Designing a nanobody against a DUF1858 domain-containing protein

Target, a DUF1858 domain-containing protein from Lactobacillaceae: MSQKVIDFEVPIHQLAQEYPDFVDIMYSIGFTKIKVPGMLNTVGKIINLKKGSKAMGIPQDKIAQAFEERGYELKNYDQ

Starting nanobody, numbered sequentially along the chain: QVQLVESGGGLVQPGRSLRLSCAASGYDNFDLYVAWYRQAPGKQRELVASIILGVLIKYADSVKGRFTISRDNGKNTVYLQMNSLKPEDTAVYYCNVGAGQYWGQGTQVTVSS

Structure prediction before any mutation:
Amino acid sequence: MSQKVIDFEVPIHQLAQEYPDFVDIMYSIGFTKIKVPGMLNTVGKIINLKKGSKAMGIPQDKIAQAFEERGYELKNYDQ
Amino acid sequence: QVQLVESGGGLVQPGRSLRLSCAASGYDNFDLYVAWYRQAPGKQRELVASIILGVLIKYADSVKGRFTISRDNGKNTVYLQMNSLKPEDTAVYYCNVGAGQYWGQGTQVTVSS
């Protein structure tokens, strides 16, 4: 409850439900498809941040840095 | 209105090939998720192949090396090239977009000697 954790191996739909700023952070670093209507409720239930990083060409360390700057801890990040 | 129309099914002998096509209309997010599923009599519908976000391709273990999913650049069309067909590939094949959101009517593939 008091700790914010981004787990790179859970579905991004779960992270978006859990953290109100998740979608805007991902959009700001180039994951612009995250705001496409229906994306989170379809693809977002079957991909995690590792798969999203590969698919969108956004390095995992860029994702990690964006969330760490906002006070998040990281889990299952292997960089 | 989303419409998905499958074609290319038929009756073929083992070892032969078929190419399935699925034309989509009325769907704006075709590049998010496209897939082929199949359902044999008495069995649950199963994933055959998918393309996620245009780049992440997945196949069922039973079809790896024999089937190839692809899509037409600039068109809302997805294909399934089915080589080295076996009797166990006999099923109704369904096109799917939106990760289960919209389904075609299905096309029958029958592989029999």

All structures and binding effects described here come from computation, not experiment.

Step 1. The starting design, as the current lead, takes two swaps: L to G at position 32 (CDR1) and L to V at position 53 (CDR2). L32 rests on target M39, and L53 on target V43 and A55. Together they are predicted to be very harmful and are dropped. The variant finds no reliable pose, perhaps because both shorter residues give up hydrophobic contact.

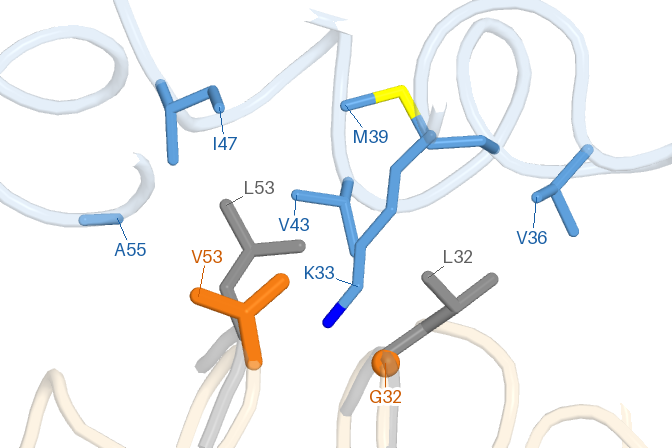
L32G and L53V overlaid on the earlier pose near target M39, V43 and A55, with old side chains gray, new ones orange and target residues blue. The close-ups each come from a single predicted structure, whose polar contacts are dashed; the text goes by what most predictions agree on, which may be fewer bonds.

Step 2. The swaps are Y to D at position 33 (CDR1), which lies against target I46, and L to M at position 56 (CDR2), which meets target K51, K54 and A55. This pair is predicted to be very harmful and is discarded. Its placement is uncertain. A charge beside nonpolar I46 is a plausible cause, but neither swap is tested alone.

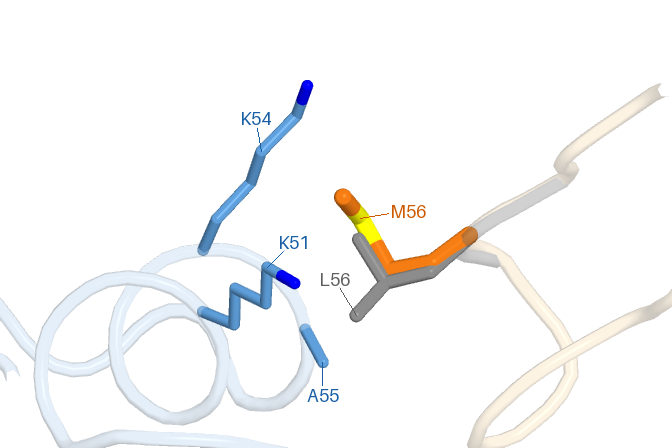
L56M overlaid on the earlier pose, with target K51, K54 and A55.

Step 3. G to L at position 98 (CDR3) replaces a glycine that grazes target T42. The swap is predicted to be harmless, but brings no gain and is not kept. Leucine only skims target G38 and T42. Binder L32 gains target K33 while binder L53 loses target V43, possibly an even trade.

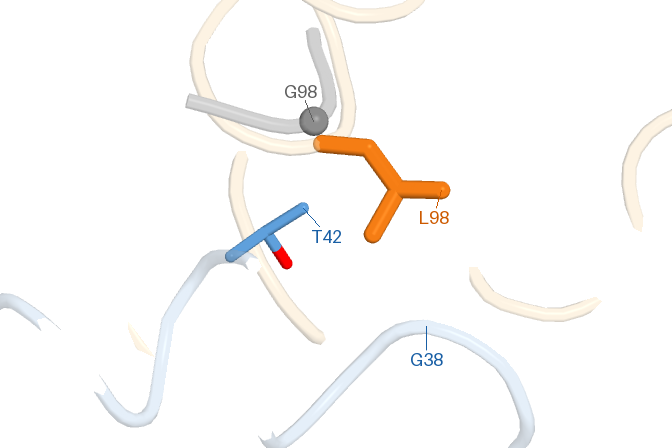
G98L beside target G38 and T42.

Step 4. N to E at position 29 (CDR1) comes with A to V at position 99 (CDR3). N29 hydrogen-bonds to the backbone of target P37, and A99 touches target T42. The combination is predicted to be helpful and becomes the current lead. E29 merely brushes target V36 and P37, while V99 spreads across the target's helical T42, V43 and I46. That wider hydrophobic contact is the likelier benefit, though it is not isolated.

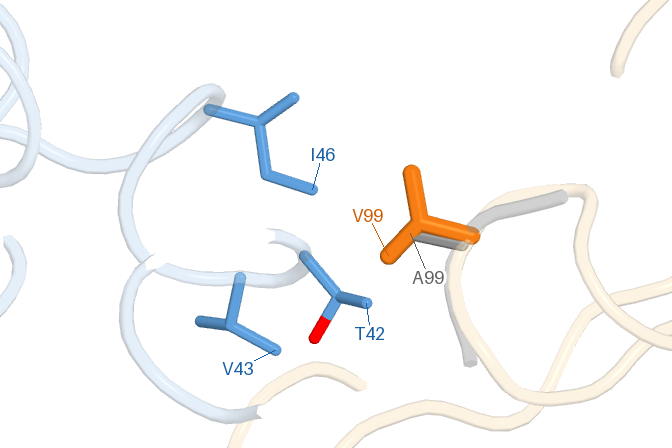
A99V with target T42, V43 and I46.

Step 5. K to E at position 58 (CDR2) reverses the charge of a residue with no lasting target contact. Predicted to be helpful, it joins the current lead. E58 forms a salt bridge with target K51, and binder L53 gains a backbone hydrogen bond to target K33. Turning a like charge near K51 into an opposite one probably explains the gain.

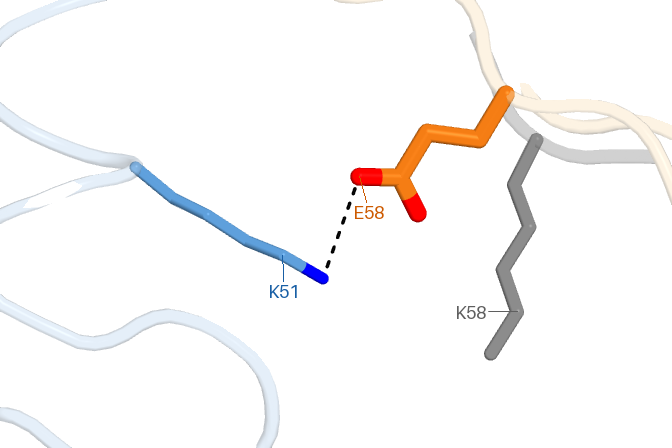
K58E and target K51.

Step 6. Neighbours in CDR2 change: G to K at position 54 and V to W at position 55. G54 has no stable partner, and V55 touches target A55. The pair is predicted to be very helpful, and both enter the current lead. Each new residue makes a backbone-to-backbone hydrogen bond with target A55 and leans on target M56, and W55 also covers A55. Binder L53 reaches M56 too but loses its hydrogen bond to target K33, which now forms a salt bridge with binder D31. The larger side chains seem to seat the loop against this helix end.

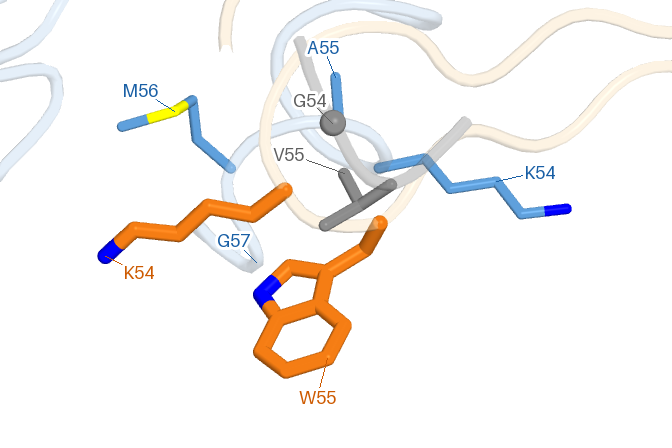
G54K and V55W with target K54, A55, M56 and G57.

Step 7. L to F at position 32 enlarges a side chain now nestled against target V36 and M39. The swap is predicted to be harmful, so leucine stays. The ring keeps both partners, but binder L53 loses target K33 and binder K54 loses target M56. The extra bulk may nudge CDR2 out of place.

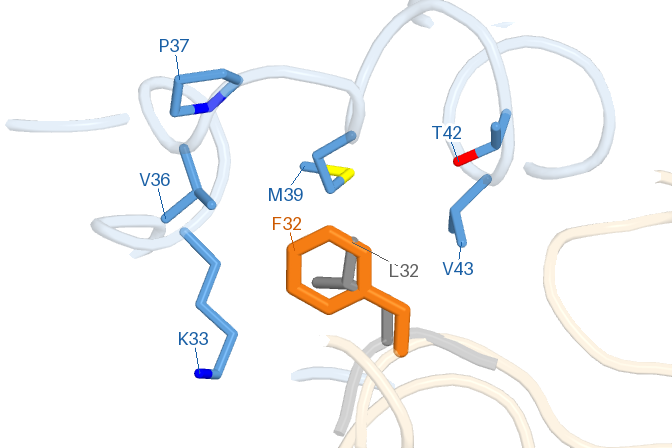
L32F near target K33, V36 and M39.

Step 8. The swaps are W to V at position 55 and V to P at position 99. W55 bonds to target A55 and covers A55 and M56, while V99 spans target T42, V43 and I46. Jointly they are predicted to be very harmful and are rejected. V55 loses M56 and the backbone bond, and P99 loses V43. The binder's D31 salt bridge goes, as do its L53 contacts with target F31 and K33. Both loops appear to loosen.

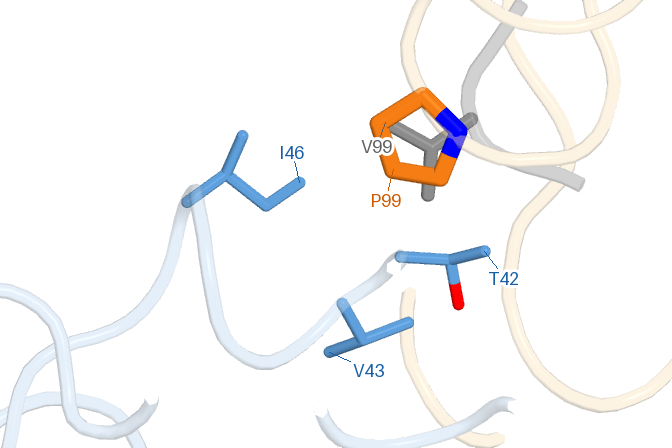
V99P with target T42, V43 and I46.

Step 9. L to H at position 56 alters the residue lying along target K51, K54 and A55. Histidine is predicted to be harmful and is not adopted. It loses target K54, and binder W55 shifts its packing from target A55 to G57. A polar ring probably suits the lysines' hydrocarbon stems less well than leucine.

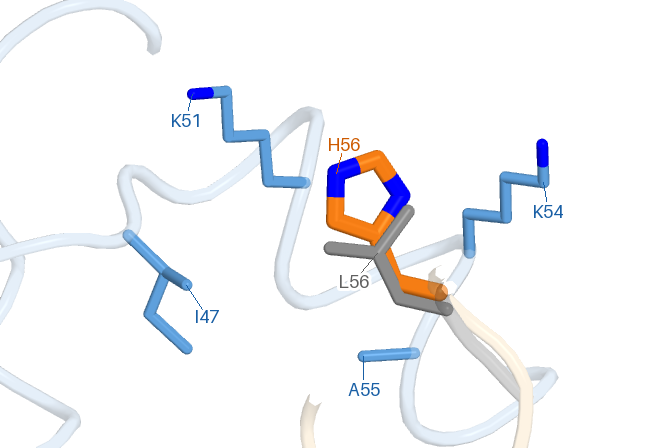
L56H among target I47, K51, K54 and A55.

Step 10. K to G at position 54 is paired with G to L at position 98. Binder K54 bonds to target A55 and touches M56, while G98 grazes target T42. The variant is predicted to be very harmful and is set aside. L98 settles on T42, but G54 only brushes target K33. The binder also loses both backbone bonds to A55, the D31 salt bridge and the I52 contact with target I47. Since L98 is tolerated on an earlier lead in step 3, suspicion falls on the flexible glycine.

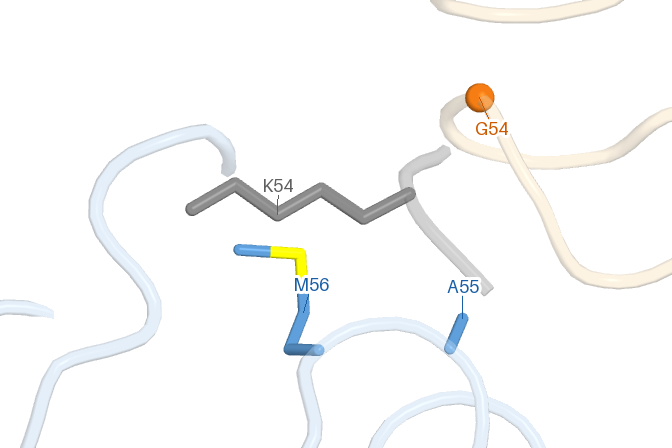
K54G beside target A55 and M56.

Step 11. E to W at position 29 replaces a residue in faint contact with the target's loop at V36 and P37. This is predicted to be harmless, with no advantage, so glutamate remains. Tryptophan sits more fully on both residues, suggesting that extra contact here counts for little.

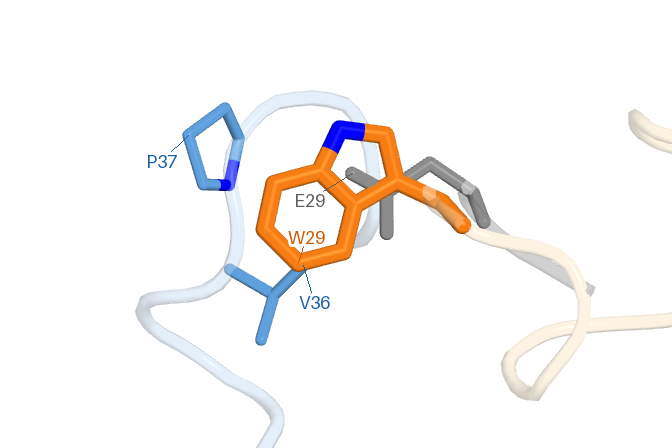
E29W with target V36 and P37.

Step 12. V to L at position 99 lengthens the side chain facing target T42, V43 and I46. The longer residue is predicted to be harmful, and valine stays. Leucine touches the same residues, so the contacts do not explain the loss; compact valine may simply fit better.

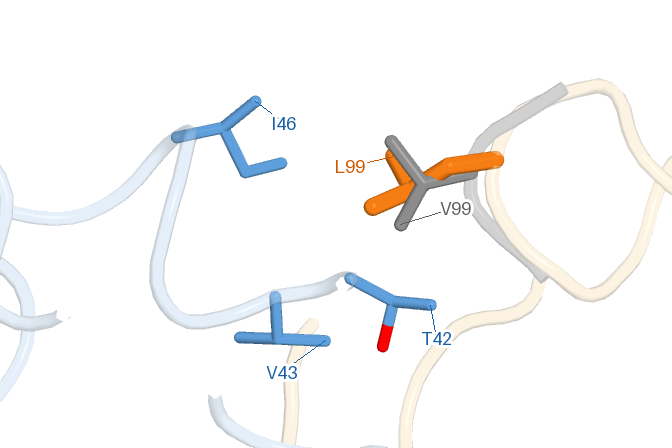
V99L against target T42, V43 and I46.

Step 13. W to E at position 55 puts an acid in place of the ring covering target A55 and M56. The change is predicted to be harmful and is dropped. The backbone bond to A55 survives but the packing disappears, which suggests that the ring itself contributes.

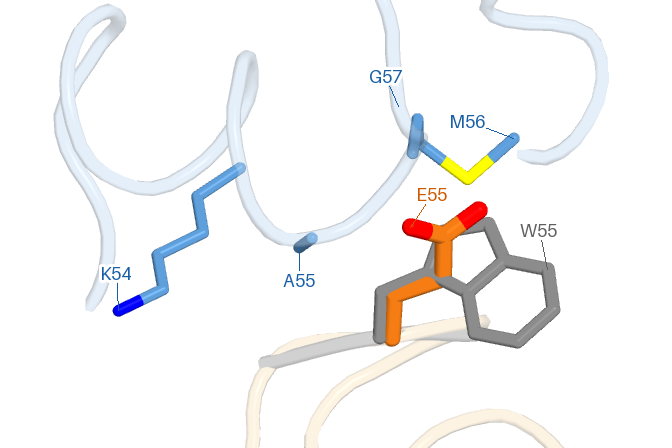
W55E near target K54, A55, M56 and G57.

Step 14. V to Q at position 99 brings an amide to the valine's site on target T42, V43 and I46. Glutamine is predicted to be very harmful and is not kept. It hydrogen-bonds to the V43 backbone and still meets I46, but no longer rests on T42 or V43. The bond apparently cannot repay the lost hydrophobic fit.

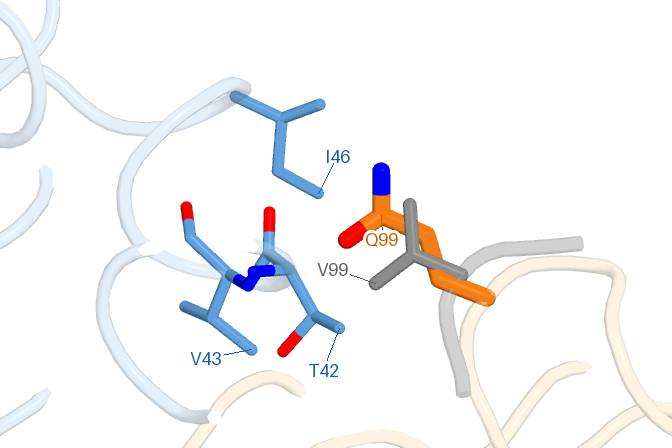
V99Q with target T42, V43 and I46.

Step 15. I to L at position 52 (CDR2) accompanies W to Q at position 55. I52 touches target I47, and W55 covers target A55 and M56. These swaps are predicted to be very harmful together, and neither is retained. L52 adds target V43 and K51. Q55 keeps its A55 contacts and bonds to the backbone of target K54, but loses M56. Binder L53 and L56 lose target K33 and K54, respectively. Removing the ring may be part of the cost, as in step 13.

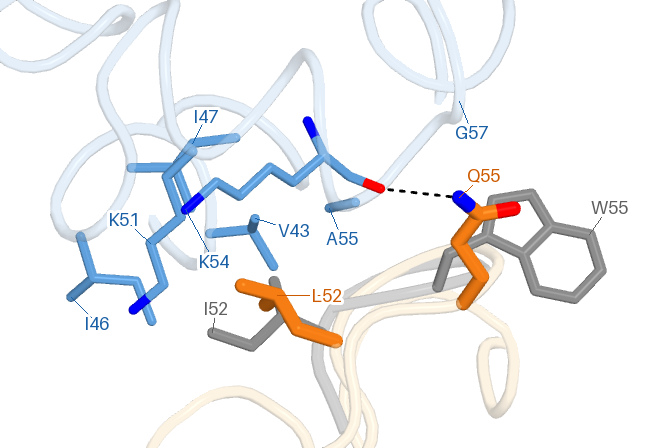
I52L and W55Q with target V43, I47, K51, K54 and A55.

Step 16. W to Y at position 55 offers target A55 and M56 a different ring from the tryptophan covering them. Tyrosine is predicted to be harmless but no better, so the current lead stands. It preserves the backbone bond and both contacts, and also reaches target G57. Either aromatic seems to serve.

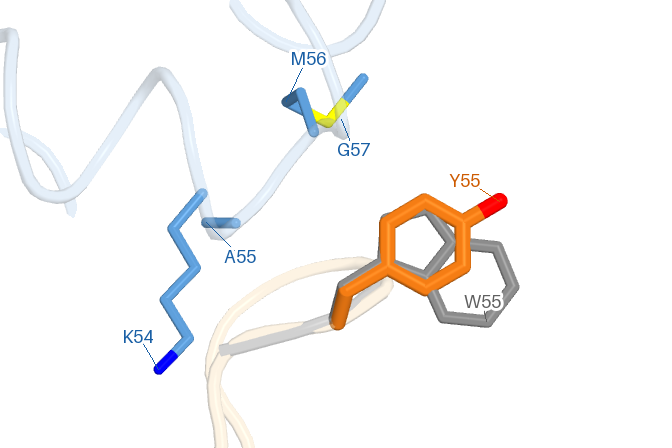
W55Y with target K54, A55, M56 and G57.

Step 17. The swaps are L to Y at position 32, which meets target V36 and M39, and K to D at position 54, which bonds to target A55 and touches M56. The pair is predicted to be very harmful and is discarded. Y32 trades M39 for target K33. D54 keeps the backbone bond and forms a salt bridge with K33, but loses M56. Losing both methionine contacts may outweigh the new charge pair.

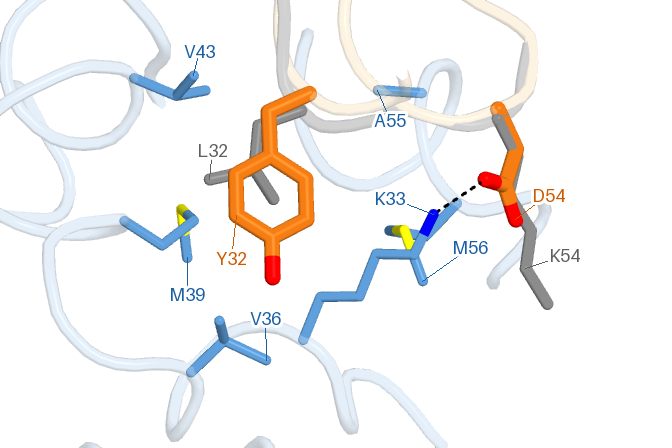
L32Y and K54D with target K33, V36, M39, A55 and M56.

Step 18. I to T at position 52, which rests on target I47, is combined with G to P at position 98, which grazes target T42. The result is predicted to be very harmful and is rejected. No trustworthy pose emerges. A polar group beside I47 or a proline constraining CDR3 could be responsible.

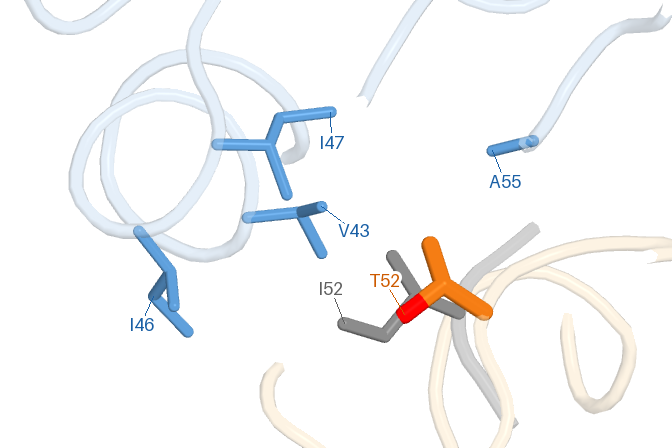
I52T overlaid near target V43, I46, I47 and A55.

The best design is the lead from step 6, carrying E29, K54, W55, E58 and V99. It has a confidently modelled interface and is predicted to bind far better than the start.

Final sequence: QVQLVESGGGLVQPGRSLRLSCAASGYDEFDLYVAWYRQAPGKQRELVASIILKWLIEYADSVKGRFTISRDNGKNTVYLQMNSLKPEDTAVYYCNVGVGQYWGQGTQVTVSS

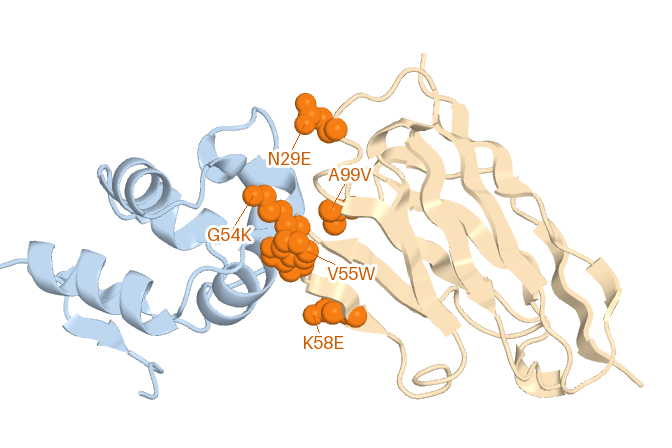
The final complex, with the target pale blue, the binder pale orange and side chains that differ from the start as orange spheres.

Against this target, the predictions favor close-fitting hydrophobic side chains: binder L32 on target V36 and M39, Y33 on I46, I52 on I47, and a compact valine at 99 on T42, V43 and I46. CDR2 carries much of the interface, with binder L53 spanning target F31, K33, V43, A55 and M56, and binder L56 lying along target K51, K54 and A55. Between them, the predictions favor lysine at 54 and tryptophan or tyrosine at 55, bonding to the target's A55 backbone and covering M56. Acidic binder residues at 31 and 58 pair with target K33 and K51.

The predictions argue against an aromatic at 32, an acid at 55, histidine at 56, and a longer or polar side chain at 99. Glycine or aspartate at 54 is also suspect, though seen only in paired swaps against the lead. Added bulk at 29 or 98 brings no predicted gain.